Engineer: The target is an Actinomycetes protein of the polyketide cyclase/dehydrase superfamily, possibly a single domain of it. Its site combines helices, strands and loops.

Target sequence: MSSTETFRVDATTEIRADPAAVFAYVSDLTRSGDWSPECLGGEWSEGEPSAVGSVFTAHNHREPDVVAWAPVVRGDWTTQCEVVESVAPRVFSWAMRTKDGRAQESVWSFTVEPTAGGVTLTHAFWMGELTEGMRGILHGMSDAEVKKFLDDWSDKIDGDMRQSLVRIKAALETAS

Starting minibinder, 72 residues: SEFYAALFFLFFQYEGFSKEEQKRILRNLVEFMAEKGMEDDEVYEILENLKDDLGLTDEEVEELFEEFKRLK

Structure prediction before any mutation:
């Protein structure tokens, strides 16, 4: 019942491609290694690929100097991602899972809106209610430090999303 | 600060990591605290506070603290 967003970032691009082709590309997360700055790709590990309730295991990489927190959360790691929305050719969303299979309120999405010349593609991330531990960490920071941290996090996500959208656009427009 | 940002992201991602990845990330945190020149009692208190939030055993906390002291 935690539907309150604590944090949201989105970015948008225009793509001269068919809505169905755009949706097919972005909803096949095994192709995310083509466009994601951190995801190298992965495999579907549960359910029908791209269907609601399906799970893919993503293989990720982060260099130690790309963000302030990279010295700790860096290198290679895997994540499980559960598809929570899949309405072709309009919307595809997935939630990060805990290791024991619980879907978290950390959700990535693509939204495809048809236009006269192709589509508007929106990529978004949102996070719901913080855990008690995370809130405790923020309480250890001044208001100015919290604002700077959230701004830095938003900037990192926005940069990654814009890079992803550039690559997605290039791939889809080259193929058409 | 950089430390609090790193600690926040450890919490944010921790439950999604495998056991081996969790161990590696916690050692990275210890390395980070050592590089920042943090005091022994401050580090021990941080690790003890993490124990309940991240489900660490007393043994795991002691191992991490010994690693911190080794890196100083």
């Amino acid at each position: 019942m935690s539907s309150t967003e604590t944090f949201r970032v989105d970015a948008t691009t225009e793509i001269r491609a068919d809505p169905a082709a755009v949706f097919a590309y972005v909803s096949d997360l095994t192709r995310s290694g083509d466009w994601s700055p951190e995801c190298l790709g992965g495999e579907w590990s549960e359910g029908e690929p791209s269907a609601v309730g399906s799970v893919f295991t993503a293989h990720n990489h982060r260099e130690p100097d790309v963000v302030a927190w990279a010295p700790v959360v860096r290198g290679d790691w895997t994540t499980q991602c559960e598809v929570v929305e899949s309405v072709a050719p309009r919307v595809f969303s997935w939630a990060m899972r805990t290791k024991d299979g619980r879907a978290q309120e950390s959700v990535w999405s693509f939204t495809v809106e048809p236009t006269a010349g192709g589509v508007t593609l929106t990529h978004a991330f949102w996070m719901g209610e913080l855990t008690e531990g995370m809130r405790g960490i923020l309480h250890g920071m001044s208001d100015a430090e919290v604002k700077k941290f959230l701004d830095d996090w938003s900037d990192k996500i926005d940069g990654d999303m814009r890079q992803s959208l550039v690559r997605i656009k290039a791939a889809l427009e080259t193929a058409s | 600060s950089e430390f609090y940002a790193a600690l926040f992201f450890l919490f944010f991602q921790y439950e999604g990591f495998s056991k081996e990845e969790q161990k590696r990330i916690l050692r990275n945190l210890v390395e980070f605290m050592a590089e920042k020149g943090m005091e022994d009692d401050e580090v021990y208190e941080i690790l003890e506070n993490l124990k309940d939030d991240l489900g660490l055993t007393d043994e795991e906390v002691e191992e991490l603290f010994e690693e911190f002291k080794r890196l100083k």

How do the two meet?

Analyst: The binder's first helix lies against a hydrophobic surface that includes the target's Met134, Ile137, Phe149 and Trp153. Its second helix follows the target loop around Val72 to the strand carrying Trp77. Every structure and binding outcome here is an in silico prediction, not a measurement.

Engineer: What does the binder mutation E21L do, in the second helix?

Analyst: It is predicted to bind far worse than the starting design. Glu21 rests against the target's Trp77 and hydrogen-bonds to the backbone of Thr78. A leucine side chain cannot make that bond, which may explain the loss, though the variant has no reliable pose to inspect.

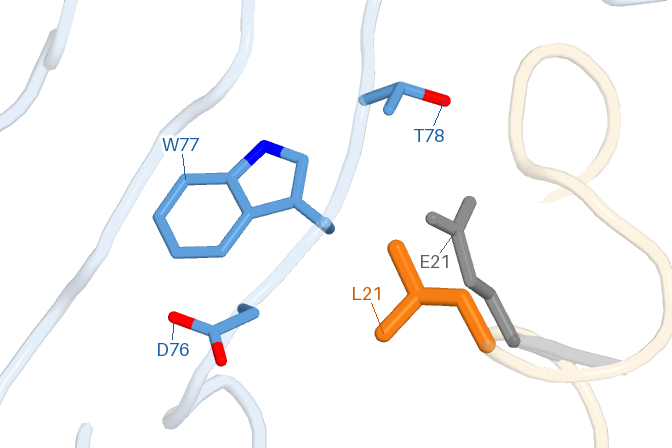
E21L laid onto the earlier pose, with the old side chain gray, the new one orange and target residues Asp76, Trp77 and Thr78 blue. These views use one predicted model apiece and draw its polar contacts as dashes; only those that persist from model to model count as bonds in the text.

Engineer: Back on the starting design, what about A5L with E21S?

Analyst: The pair underperforms badly in silico and cannot be placed with confidence. Serine may be too short to replace the binder's Glu21, and leucine may crowd the spot where Ala5 meets the target's Phe149. The trial cannot separate these effects, and neither mutation is kept.

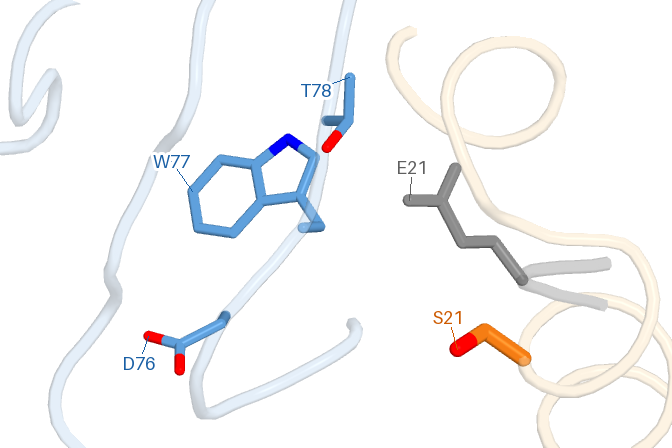
E21S beside the target's Asp76, Trp77 and Thr78.

Engineer: And G16Q, at the end of the first helix?

Analyst: The modelled interface improves, making this the best design so far. Glycine only grazes the target, whereas Gln16 lies against the target's Met96 and hydrogen-bonds to its Gln104. A long side chain with a polar tip seems to use space that glycine leaves empty.

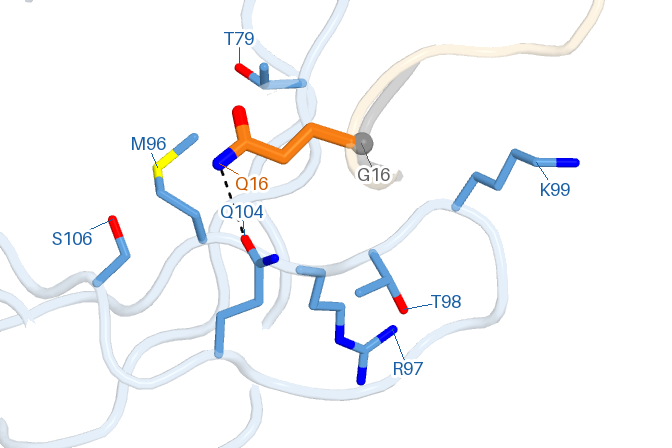
G16Q among target residues including Met96, Lys99 and Gln104.

Engineer: With Gln16 in place, how do F9Y and F17A fare?

Analyst: They are predicted to bind worse, and both are dropped. Tyr9 keeps the target's Trp69 and Trp153, reaches Val73 and hydrogen-bonds to Arg62, but loses Phe149. In the binder's loop, Ala17 gives up the phenylalanine's packing against target Val73 and Trp77. The salt bridge from binder Glu15 to target Arg102 also disappears. Either mutation could be responsible.

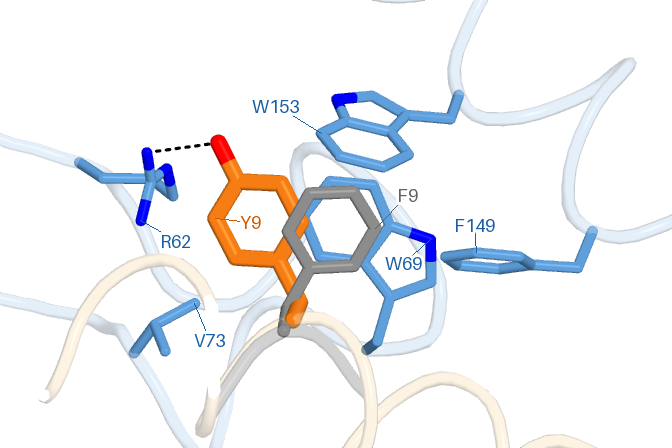
F9Y with the target's Arg62, Trp69, Val73, Phe149 and Trp153.

Engineer: What happens with A5P?

Analyst: It outperforms the best design so far in silico and takes its place. Proline touches the target's Phe149 just as alanine does, while binder Leu10 gains contact with target Val72. Proline is often tolerated near the start of a helix, and its rigid ring may help seat this one.

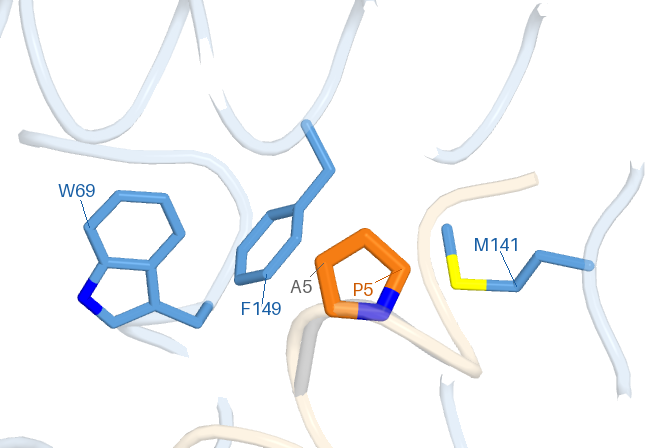
A5P near the target's Trp69, Met141 and Phe149.

Engineer: Then Y4K together with P5A?

Analyst: The modelled interface deteriorates, so Tyr4 and Pro5 stay. Lys4 keeps the target's Met141 and hydrogen-bonds to the Gly140 backbone, but lacks tyrosine's contact with Ile137. Ala5 still meets target Phe149, yet binder Leu10 leaves target Val72. Undoing the helpful proline plausibly accounts for some of the decline.

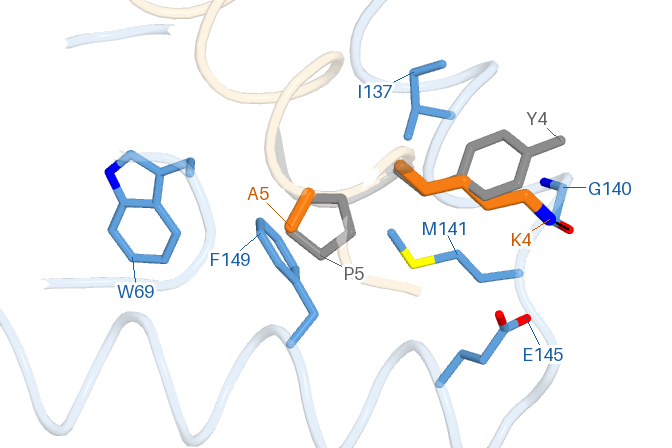
Y4K and P5A with target residues including Ile137, Gly140, Met141 and Phe149.

Engineer: How about F12L, in the first helix?

Analyst: Predicted binding is about the same, and Phe12 is retained. Leucine reaches the same target residues, Met127, Met134 and Trp153, suggesting that this hydrophobic patch does not require an aromatic ring.

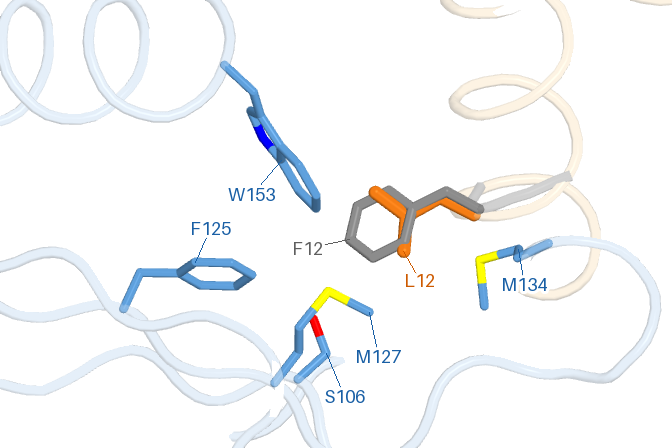
F12L facing target residues including Met127, Met134 and Trp153.

Engineer: And F9A?

Analyst: That variant underperforms in silico and is set aside. Alanine still touches the target's Trp69 and Trp153 but no longer reaches Phe149. A methyl group probably fills too little of the space among those aromatic rings.

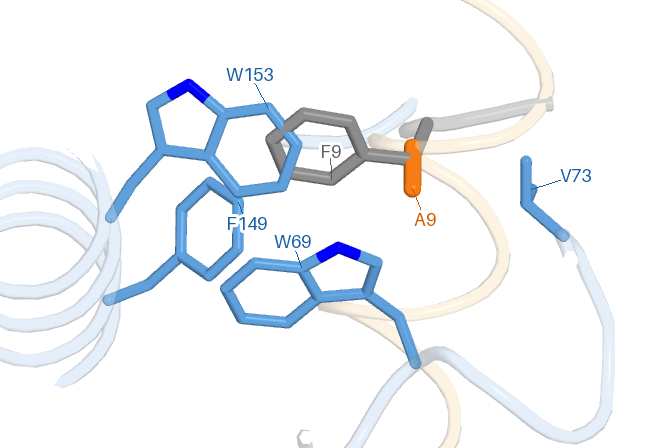
F9A with the target's Trp69, Val73, Phe149 and Trp153.

Engineer: What comes of L7T with L29F?

Analyst: The design is predicted to bind far worse, so neither carries forward. Binder Leu7 normally covers target Ile137, and binder Leu29 sits against target Val72. Threonine is more polar and less suited to a helix, while phenylalanine may be too bulky. With no dependable pose, both explanations remain guesses.

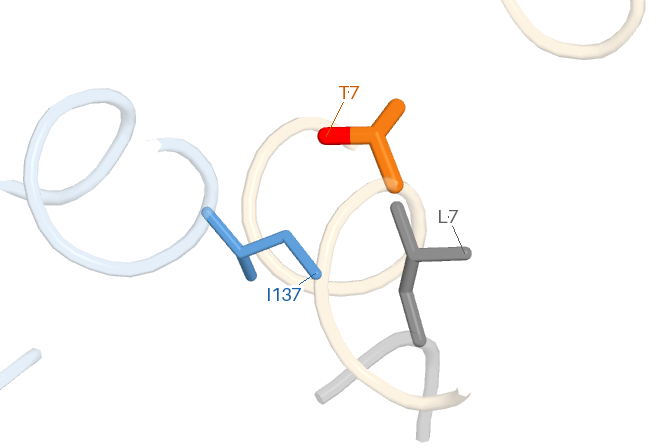
L7T laid onto the earlier pose, beside the target's Ile137.

Engineer: What if F11G accompanies F12L?

Analyst: The modelled interface deteriorates sharply, and the pair is discarded. Phe11 had covered the target's Gly133 and Ile137. Now the binder shifts, neither mutated position holds a steady contact, and binder Phe8 loses target Trp153. Since F12L alone changes little, glycine is the likelier cause, perhaps by removing packing and loosening the helix.

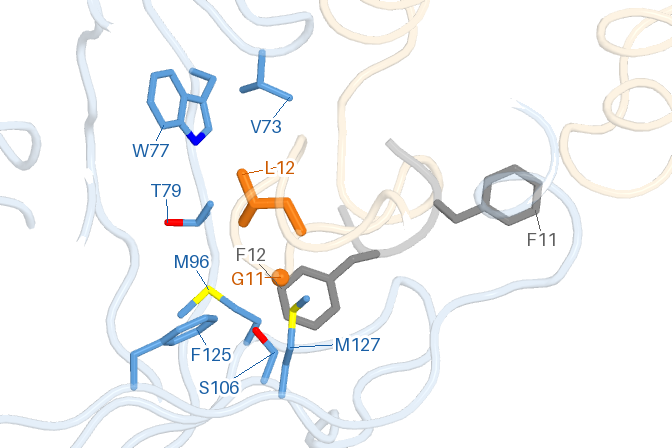
F11G and F12L, with the old binder laid onto the new pose, near target residues including Trp77, Met96 and Met127.

Engineer: What does N49Y do, over in the third helix?

Analyst: It comes out about level in silico and is not adopted. Asn49 has no lasting contact with the target, whereas tyrosine lies against the target's Gly133 and Ile137 and hydrogen-bonds to the Gly133 backbone. Binder Leu10 loses target Val72, which might offset the gain.

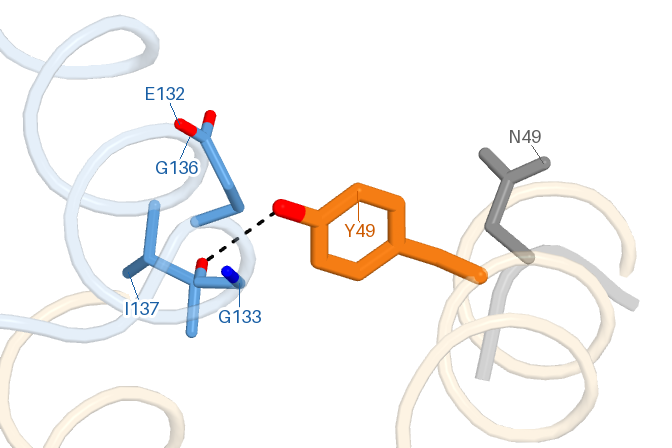
N49Y beside the target's Glu132, Gly133, Gly136 and Ile137.

Engineer: And F9M with Q13M?

Analyst: Together they are predicted to bind better, and this becomes the best design so far. Met9 keeps phenylalanine's target partners, Trp69, Phe149 and Trp153. Met13 trades glutamine's hydrogen bond to target Arg62 for packing against Trp77. Elsewhere, binder Phe11 reaches target Met134, and binder Gln22 hydrogen-bonds to target Lys99. Flexible, nonpolar methionines may fit well around the aromatic rings, but neither can be credited alone.

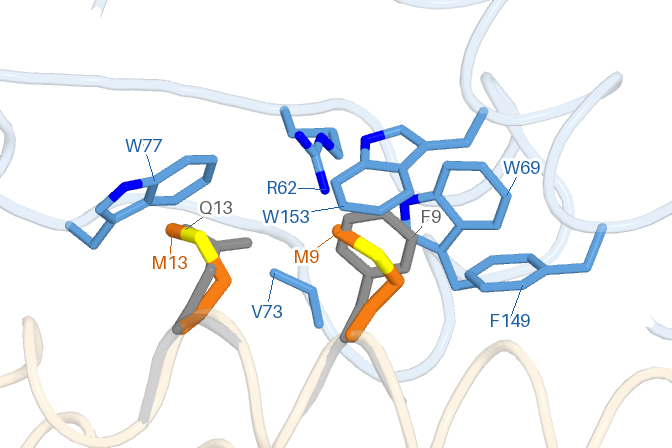
F9M and Q13M among target residues including Arg62, Trp69, Trp77 and Trp153.

Engineer: On that design, what about Y4K with N49Y?

Analyst: The prediction hardly moves, so neither is kept. Lys4 retains the target's Ile137 and Met141 and adds a hydrogen bond to the Gly140 backbone, while Tyr49 again engages Gly133 and Ile137. However, the binder's Phe11 and Gln22 lose their new contacts, so gains and losses may cancel.

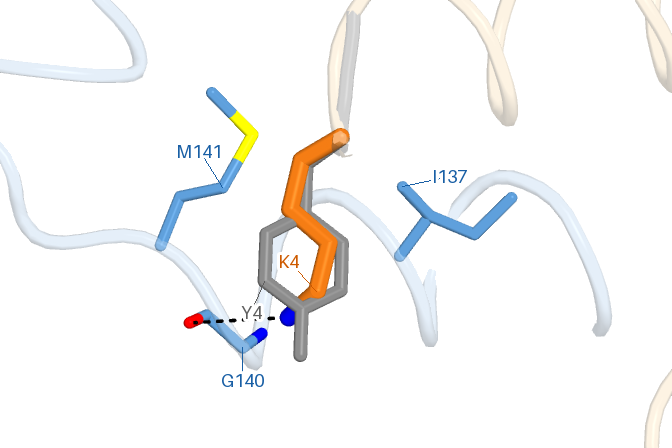
Y4K with the target's Ile137, Gly140 and Met141.

Engineer: How does E15I fare?

Analyst: It underperforms by a wide margin in silico, and Glu15 stays. The glutamate rests on the target's Thr98, shares a backbone hydrogen bond with Lys99 and forms a salt bridge with Arg102. Isoleucine merely brushes target Gln104, and the binder changes position. The charge pairing probably helps anchor this end of the helix.

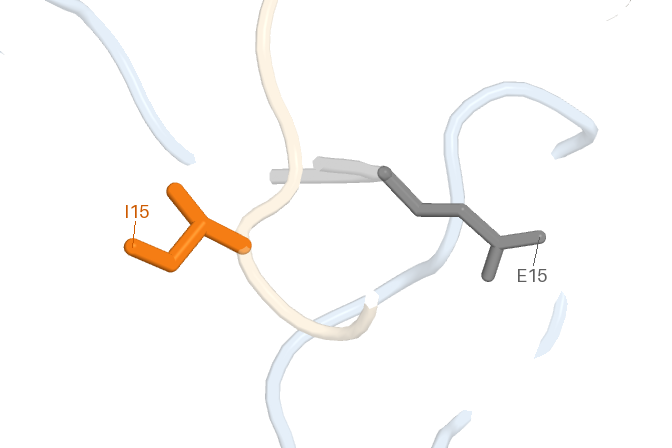
E15I, with the old binder laid onto the new pose and no target residue close enough to draw.

Engineer: And Y4K with R24Q?

Analyst: Predicted binding is essentially unchanged, and the best design so far stands. Lys4 touches the target's Gly140 and Met141 but not Ile137. Gln24 loses arginine's hydrogen bonds to the backbone of target Arg74 and Asp76. The contacts do not explain why this costs so little.

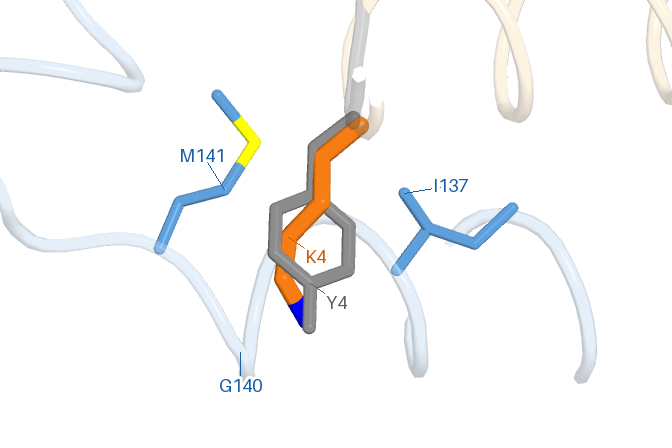
Y4K near the target's Ile137, Gly140 and Met141.

Engineer: Which design is best overall?

Analyst: The one carrying A5P, F9M, Q13M and G16Q. It is predicted to bind far better than the start, with a confidently modelled interface.

Its sequence: SEFYPALFMLFFMYEQFSKEEQKRILRNLVEFMAEKGMEDDEVYEILENLKDDLGLTDEEVEELFEEFKRLK

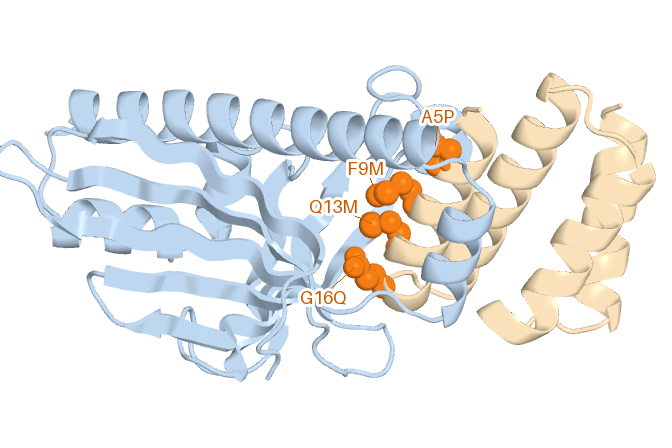
The final complex, with the target pale blue, the binder pale orange and the side chains changed from the start as orange spheres.

Engineer: So what does this target want from a binder?

Analyst: The predictions favor a hydrophobic face on the first helix. The binder's Leu7, Phe8 and Phe11 cover the target helix around Ile137, and position 12 accepts phenylalanine or leucine. Position 9 suits a large nonpolar side chain against the target's aromatic rings, with methionines at 9 and 13 the best combination tried. Proline is favored at 5. On the second helix, Ile25, Leu29 and Phe32 surround the target's Val72.

They also favor polar anchors beside that core: binder Glu15 to target Arg102, Gln16 to target Gln104, and Glu21 to the backbone of target Thr78. They argue against making either glutamate hydrophobic, stripping position 9 or probably 11 of its bulk, or combining L7T with L29F. Extra contacts from binder positions 4 and 49 bring no clear predicted benefit.